Student: The target is a glyoxalase/bleomycin resistance protein/dioxygenase from Actinomycetes: MSPVRAGLSVVAFGNTGEMIGTLRSIVLDCRDPAALAAFYAELLGGDVTTEDDTWVVVTDPAGRRVACQYSPEHEPPDFPDPQGSQQIHLDVEVDDPDAAQRRVLALGATRVPGAVEDKDFRVFRDPAGHPFCLVWGID

The starting minibinder is: NENDSPLVREFMELVRRFNASEDAGEQQEIADRQYEVLDRSSIEELIQILRALQAYRNHPRAFPVTKRVQLALRRKRAQ

Predicted structure:
Amino acid sequence: MSPVRAGLSVVAFGNTGEMIGTLRSIVLDCRDPAALAAFYAELLGGDVTTEDDTWVVVTDPAGRRVACQYSPEHEPPDFPDPQGSQQIHLDVEVDDPDAAQRRVLALGATRVPGAVEDKDFRVFRDPAGHPFCLVWGID
Amino acid sequence: NENDSPLVREFMELVRRFNASEDAGEQQEIADRQYEVLDRSSIEELIQILRALQAYRNHPRAFPVTKRVQLALRRKRAQ
Repeated sequence: MSPVRAGLSVVAFGNTGEMIGTLRSIVLDCRDPAALAAFYAELLGGDVTTEDDTWVVVTDPAGRRVACQYSPEHEPPDFPDPQGSQQIHLDVEVDDPDAAQRRVLALGATRVPGAVEDKDFRVFRDPAGHPFCLVWGID
Repeated sequence: NENDSPLVREFMELVRRFNASEDAGEQQEIADRQYEVLDRSSIEELIQILRALQAYRNHPRAFPVTKRVQLALRRKRAQ
């Protein structure tokens, strides 16, 4: 029984098995699924499951799946995107942002150029070019 | 609208200055000031700021400015 209820909104429906489906995975397009999965395995922990060189899945300790999918048309997304928002990105919560930054850079992430020092986040691209944030101190 | 709180108006002026600045040191100083305003802002004011940011949604620096406000709101709700 969780003692903490701050900021929680409770939706009164959905306490039966009437949902259409379950979230299976977040899928990231890339040119090298094995390399991208190795990055996310280090970043998130957990297990790597390889189907073949086109589909490699990282399952973190909480059972969440990040699937790295070969896509021949993949290009690094624009960031910033002059046509709109980034649509989606991963937030990766860390304890020590400086240590985490050194680790992700060593694994092949890049820091987005021109960033100021923000209070509780930093923006990077993963090795396939997808923007993601390290976040801290947000709870 | 002139009915916005002083904090909302102050933040939106800082957004304009941040977006117009070409100097990294100045950008940092403005971002630091943005955080000071966000820390003093109520949940209602933070929501008003988020809505006002729609006017700047296509600016190349929109992502980090919007994220500062989004995370400030999350922190305020967790208190």

Tutor: Every structure and binding outcome here comes from prediction, and none from measurement.

Student: True or false: the binder variant p.Gln28Met/p.Asp39Gly/p.Lys67Leu binds less tightly than the starting design.

Tutor: True, far less tightly by prediction, with no reliable placement. In the starting binder, Gln28 hydrogen-bonds to the backbone of target Glu117, and Asp39 pairs with target Lys119. Lys67, on helix 4, hydrogen-bonds to target His89 and forms a salt bridge with Asp91. The replacements are unsuited to these polar roles.

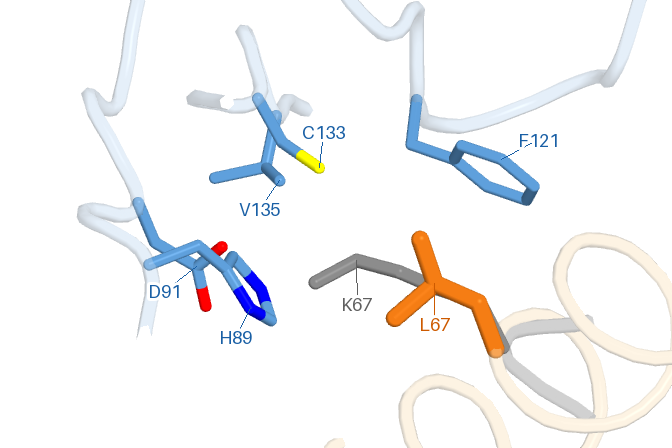
The binder's p.Lys67Leu near target His89 and Asp91, with the old side chain gray, the new orange and target residues blue. Only one of the repeated predictions is pictured each time, with dashes for its possible hydrogen bonds; only those that persist from model to model count as bonds in the text.

Student: Is p.Asn58Asp/p.Phe63Trp/p.Arg75Gln better, worse or a tie?

Tutor: Far worse, with no settled pose predicted. The binder's Phe63 sits against target Phe79, Gln86, His89, Val123 and Cys133, where tryptophan may be too bulky. Glutamine also lacks the charge that pairs Arg75 with target Asp120.

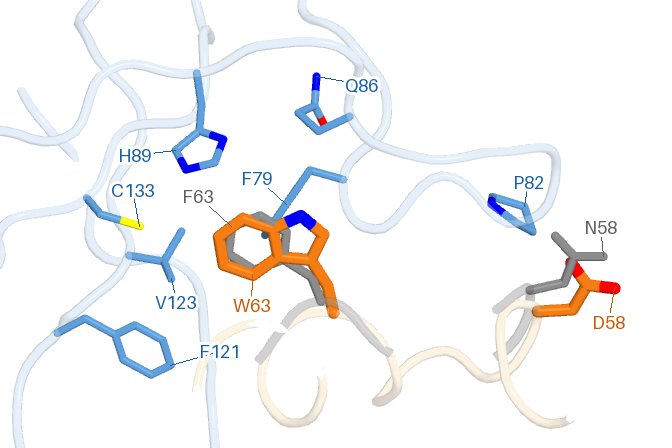
Changes p.Phe63Trp and p.Asn58Asp near target Phe79, Pro82 and His89.

Student: True or false: p.Gln28Trp/p.Pro60Tyr/p.Lys67Leu would favor binding.

Tutor: False; it is predicted to disfavor binding strongly, leaving the pose uncertain. Leucine again removes the charge at 67, though large rings replacing Gln28 and Pro60, a loop residue touching target Pro80, could also contribute.

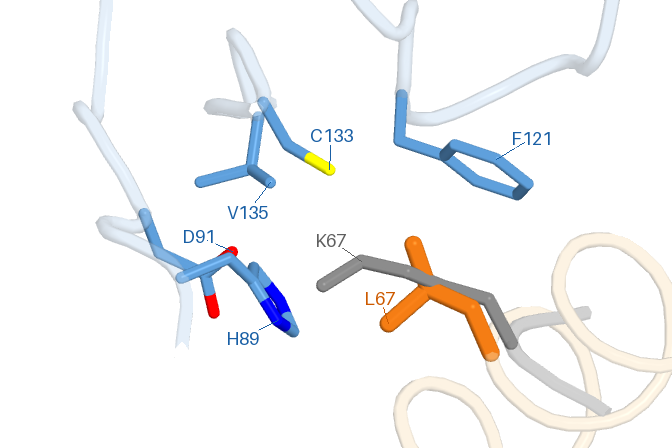
Change p.Lys67Leu near target Asp91 and Phe121.

Student: How does p.Phe18Ser/p.Lys67Asp/p.Arg74Asp alter recognition?

Tutor: Predicted recognition worsens sharply, and no dependable pose emerges. Aspartate at 67 would probably repel target Asp91. The shorter residues at 18 and 74 also offer less surface to target Val116 and Ile138, respectively.

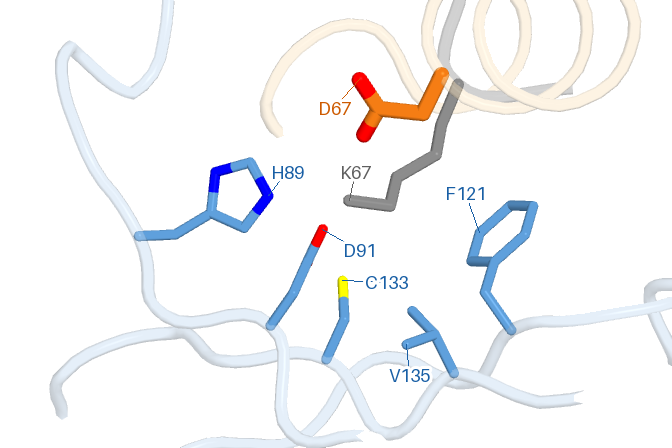
Change p.Lys67Asp, overlaid on the earlier pose, near target His89 and Asp91.

Student: Does p.Pro60Val/p.Lys67Gly/p.Arg75Asn bind less tightly than the running best, still the starting design?

Tutor: Yes, far less in the model, which cannot place it reliably. Both salt-bridging side chains disappear, and glycine also removes the hydrocarbon stem that Lys67 lays against target Phe121 and Cys133.

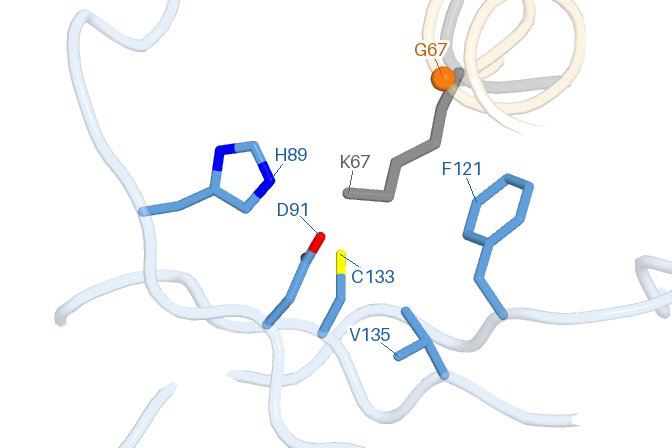
Change p.Lys67Gly, overlaid on the earlier pose, near target Phe121 and Cys133.

Student: How would you tag p.Gln28Glu/p.Leu46Lys/p.Arg75Lys?

Tutor: Far worse, by prediction. Lys75 keeps target Asp120 and Ile138, and position 46 makes no lasting contact either way. However, Glu28 loses the backbone bond to target Glu117, perhaps repelled by that acidic loop, and binder Asp39 loses its salt bridge.

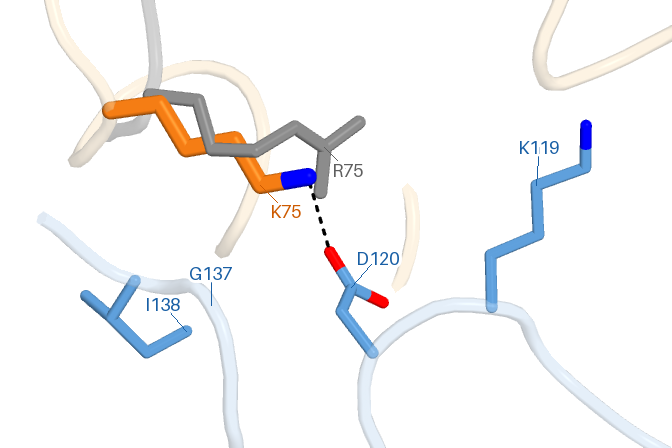
Change p.Arg75Lys near target Asp120 and Ile138.

Student: Would p.Asn58His/p.Arg74Met/p.Ala78Arg favor binding?

Tutor: Yes, it is predicted to, and it becomes the running best. Asn58 only grazes a target loop, whereas His58 hydrogen-bonds to the backbone of Pro82 there. Met74 keeps the contact with target Ile138, and Arg78 brushes Ile138 and Asp139. The new bond may outweigh lost packing on target Pro80 and Gln86, but no change is isolated.

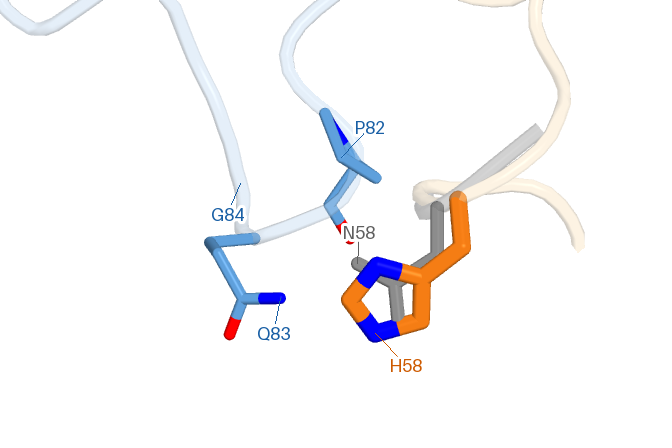
Change p.Asn58His near target Pro82 and Gln83.

Student: What does p.Ser41Met/p.Ala55Pro/p.Pro64Tyr do to recognition?

Tutor: Predicted recognition improves, and these changes carry forward too. Pro64, on helix 4, touches only target Phe121, while Tyr64 also reaches Phe79, Gly114 and Val123. A broad ring plausibly suits this largely nonpolar patch. Positions 41 and 55 make no lasting contact, though they could affect the binder's shape.

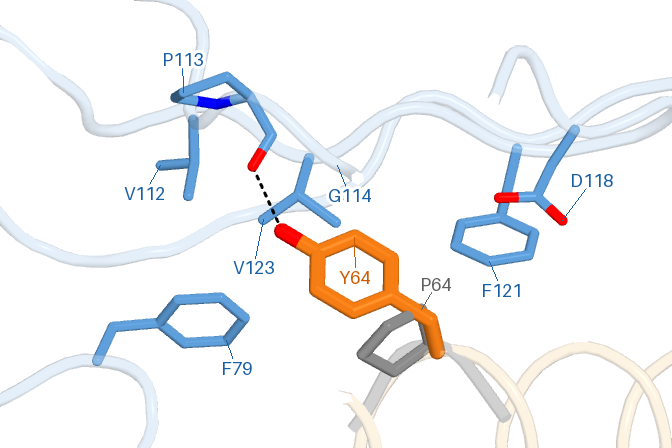
Change p.Pro64Tyr near target Phe79, Phe121 and Val123.

Student: True or false: p.Tyr35His/p.Pro60Phe/p.Arg61Tyr binds less tightly than this new running best.

Tutor: False; predicted binding is roughly equal, so the running best stays. His35, on helix 2, keeps tyrosine's hydrogen bond to target Asp118 but not those to Asp120 and the Lys119 backbone. His58 loses its bond too. Phe60 and Tyr61 settle against target Pro80 and Ala115, perhaps compensating.

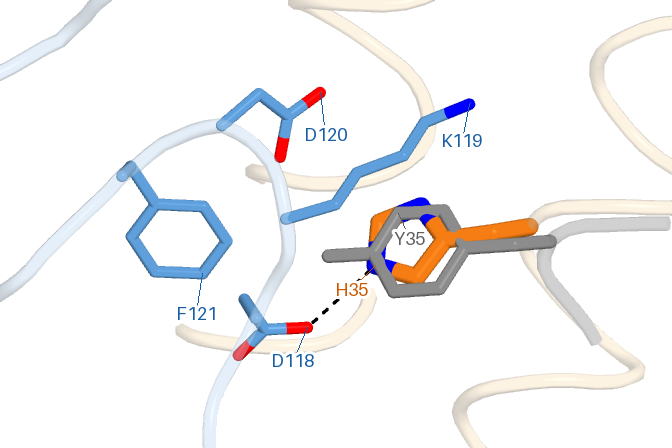
Change p.Tyr35His near target Asp118, Lys119 and Asp120.

Student: Better, worse or tie for p.Arg57Glu/p.His58Val/p.Arg68Ala?

Tutor: Far worse in the prediction. Arg68, on helix 4, lies against target Phe121 and forms a salt bridge with Asp118; alanine merely grazes the ring. Val58 loses hold of target Pro82 and Gln83, and Glu57 lacks even arginine's faint touch on Gly84.

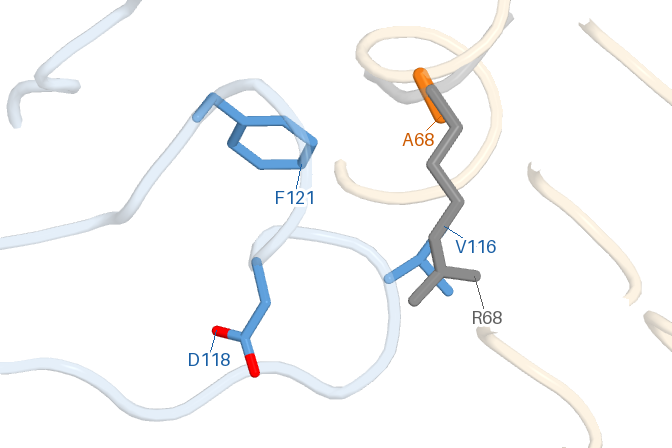
Change p.Arg68Ala near target Asp118 and Phe121.

Student: True or false: p.His58Tyr/p.Phe63Tyr/p.Lys67Ile would favor binding.

Tutor: False; binding is expected to suffer greatly. Ile67 retains target Phe121 but loses His89, Asp91 and Cys133, suggesting that a nonpolar stem alone is insufficient. Tyr63 keeps only target Phe79 and Gln86, and Tyr58 loses the backbone bond.

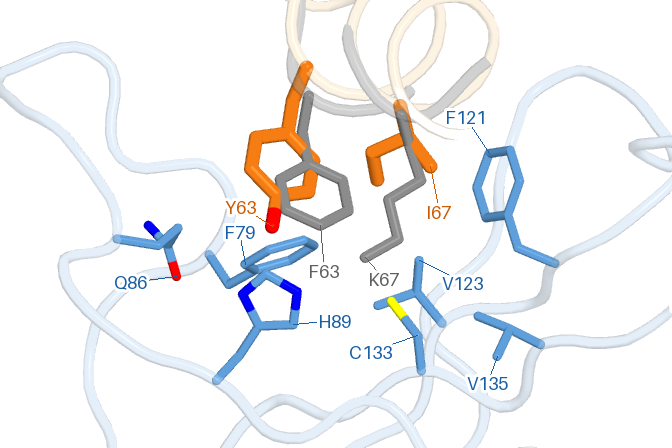
Changes p.Phe63Tyr and p.Lys67Ile near target Phe79, His89 and Phe121.

Student: How does recognition respond to p.Gln27Asn/p.Ala31Thr/p.Tyr35Phe?

Tutor: It worsens in the model. Without a hydroxyl, Phe35 still touches target Lys119 and Asp120 but makes none of tyrosine's hydrogen bonds. Thr31 keeps target Val116, Asn27 gains packing on Ala115, and binder Asp32 pairs with Lys119, apparently without making up the difference.

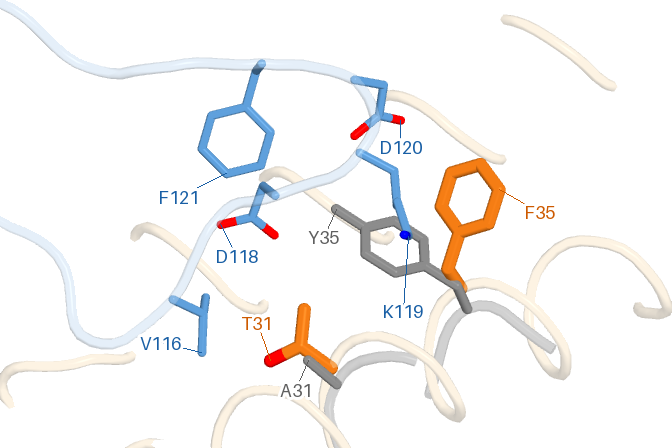
Changes p.Tyr35Phe and p.Ala31Thr near target Val116, Asp118 and Asp120.

Student: Does p.Phe18Ile/p.Tyr64Glu/p.Arg75Ala bind less tightly?

Tutor: Yes, far less, by prediction. Glu64 brings charge to a largely nonpolar patch and hardly engages it. Ile18, on helix 1, loses phenylalanine's snug fit on target Ala115 and Val116, while Ala75 reaches neither Asp120 nor Ile138.

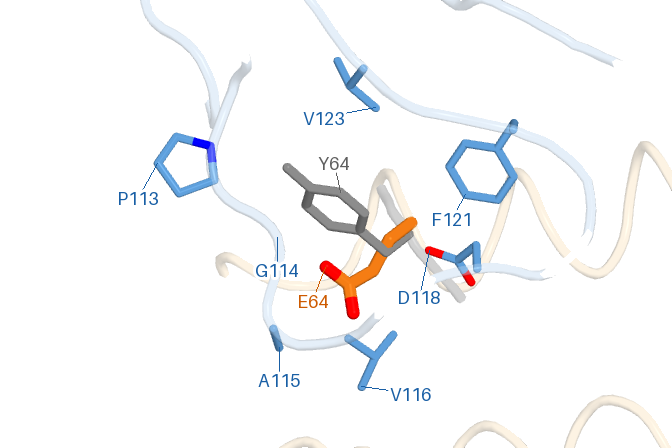
Change p.Tyr64Glu near target Phe121 and Val123.

Student: Which tag fits p.Arg57Tyr/p.Tyr64Leu/p.Arg78His?

Tutor: Worse, as modelled. Leu64 is nonpolar but touches only target Phe121, as proline does, so reach seems to matter too. In the running best, Arg78 now forms a salt bridge with target Asp139, which histidine loses. Tyr57 finds no partner, and neighboring His58 loses its bond.

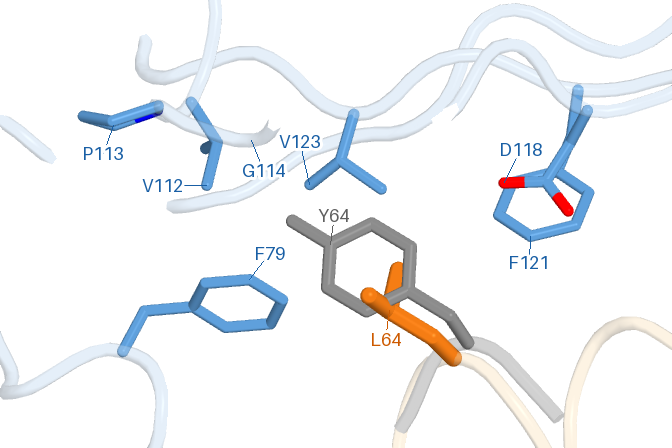
Change p.Tyr64Leu near target Phe79 and Phe121.

Student: Would p.Arg57Asp/p.Lys67Asn/p.Arg68Phe favor binding?

Tutor: No, it is predicted to disfavor binding heavily, with no trustworthy pose. Neither asparagine nor phenylalanine can replace the charges facing target Asp91 and Asp118. Asp57 adds negative charge near an already acidic surface.

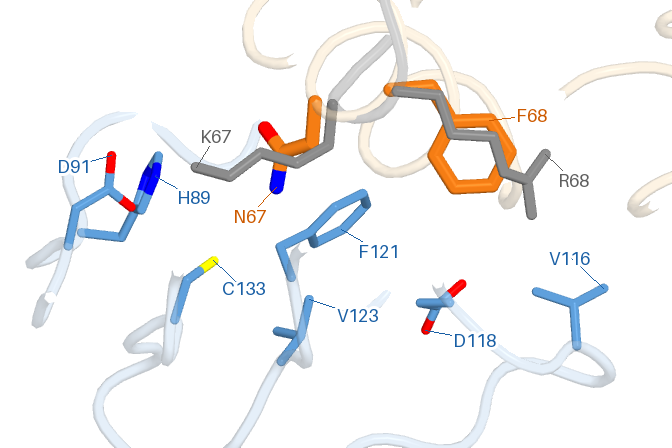
Changes p.Lys67Asn and p.Arg68Phe near target Asp91 and Asp118.

Student: How does p.Phe18Met/p.Asp32Trp/p.Arg75Met alter recognition?

Tutor: Predicted recognition worsens greatly. Met75 keeps target Ile138 but cannot pair with Asp120, and binder Leu71 slips off Ile138. Met18 only skims target Val116, while Trp32, like the aspartate it replaces, has no stable partner.

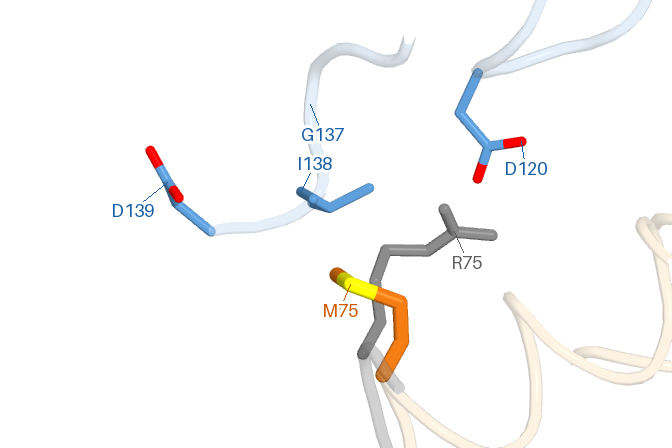
Change p.Arg75Met near target Asp120 and Ile138.

Student: True or false: p.Gln28Glu/p.Arg40Glu/p.Phe63Tyr binds less tightly.

Tutor: True, much less tightly in the prediction. Glu28 again loses the backbone bond to target Glu117. Yet Tyr63 keeps most of its packing and hydrogen-bonds to target His89, and position 40 stays off the interface. The contacts explain the size of the drop poorly; added negative charge may contribute.

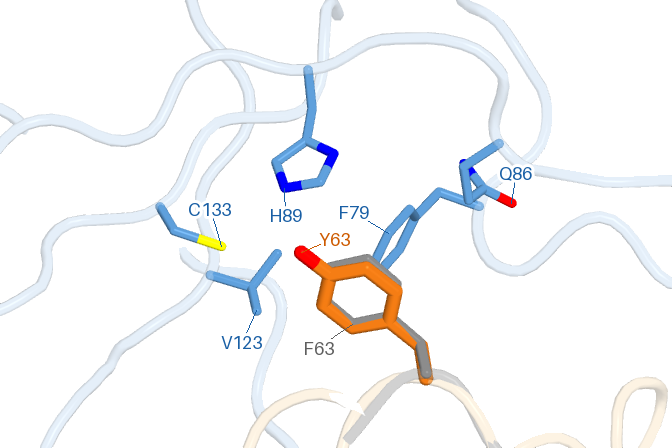
Change p.Phe63Tyr near target Phe79 and His89.

Student: Is p.Ala31Thr/p.Phe63Lys/p.Arg78Gln better, worse or a tie?

Tutor: Far worse, as computed. Lys63 bonds to the backbone of target Asp81 and Gly84 but abandons His89, Val123 and Cys133, probably a poor exchange for the ring's packing. Gln78 loses the salt bridge to target Asp139, and Thr31 has only slight contact with Val116.

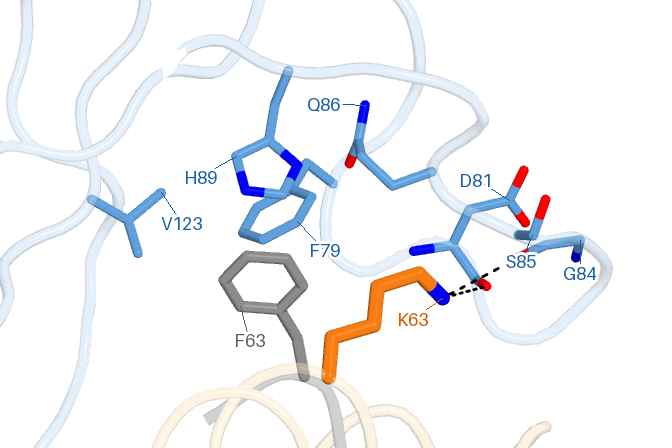
Change p.Phe63Lys near target Asp81, Gly84 and Val123.

Student: True or false: p.Phe63Ile/p.Met74Ser/p.Arg75Met would favor binding.

Tutor: False; predicted binding falls steeply, and the pose is unresolved. Branched isoleucine may not fill the space that Phe63's flat ring occupies. Ser74 offers target Ile138 little surface, and Met75 again has no charge for Asp120.

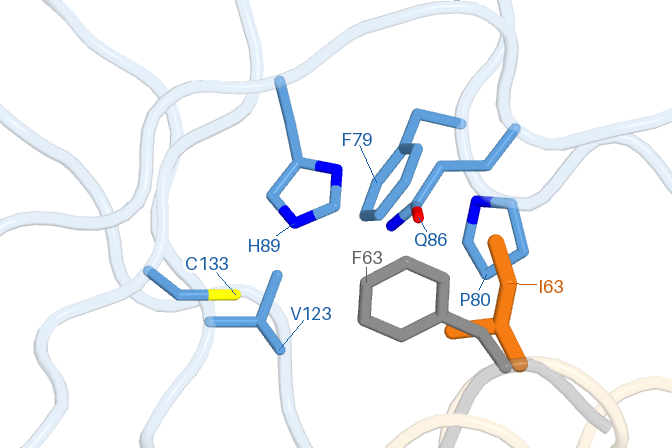
Change p.Phe63Ile near target Phe79, Val123 and Cys133.

Student: Which design is best overall?

Tutor: The one carrying p.Asn58His/p.Arg74Met/p.Ala78Arg and p.Ser41Met/p.Ala55Pro/p.Pro64Tyr. It has a confidently modelled interface and is predicted to bind far better than the starting design: NENDSPLVREFMELVRRFNASEDAGEQQEIADRQYEVLDRMSIEELIQILRALQPYRHHPRAFYVTKRVQLALMRKRRQ

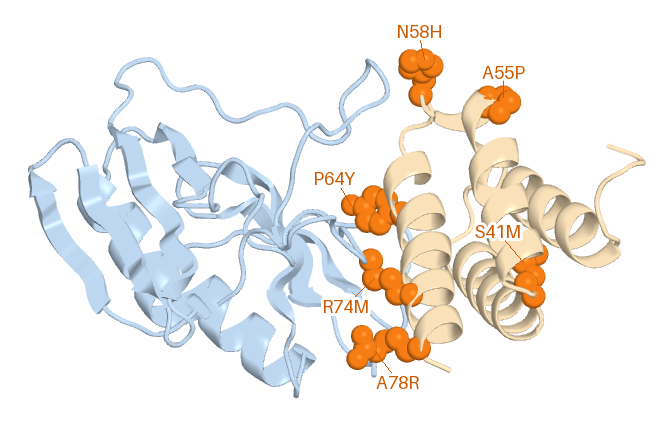
The final complex, with the target pale blue, the binder pale orange and side chains differing from the start as orange spheres.

Student: So what does this target want from a binder?

Tutor: The predictions favor an interface carried by helix 4, with the caveat that changes always come in groups. At its center, Phe63 and Tyr64 spread aromatic rings over target Phe79 and Val123, with Tyr64 also covering Phe121. Long, positive Lys67, Arg68, Arg75 and Arg78 meet target Asp91, Asp118, Asp120 and Asp139, respectively, while nonpolar Leu71 and Met74 cover Ile138.

Around the edges, the favored design has Phe18 and Ala31 against target Val116, and hydrogen-bonding side chains at 28, 35 and 58: glutamine for the target's Glu117 backbone, tyrosine for its Asp118 to Asp120 loop, and histidine for its Pro82 backbone.

The predictions argue against removing the positive charges on helix 4 at 67, 68, 75 or 78, replacing Phe63, putting a smaller or charged residue at 64, stripping position 35 of hydrogen bonding, or placing acidic side chains at 28 or 67, close to the target's own.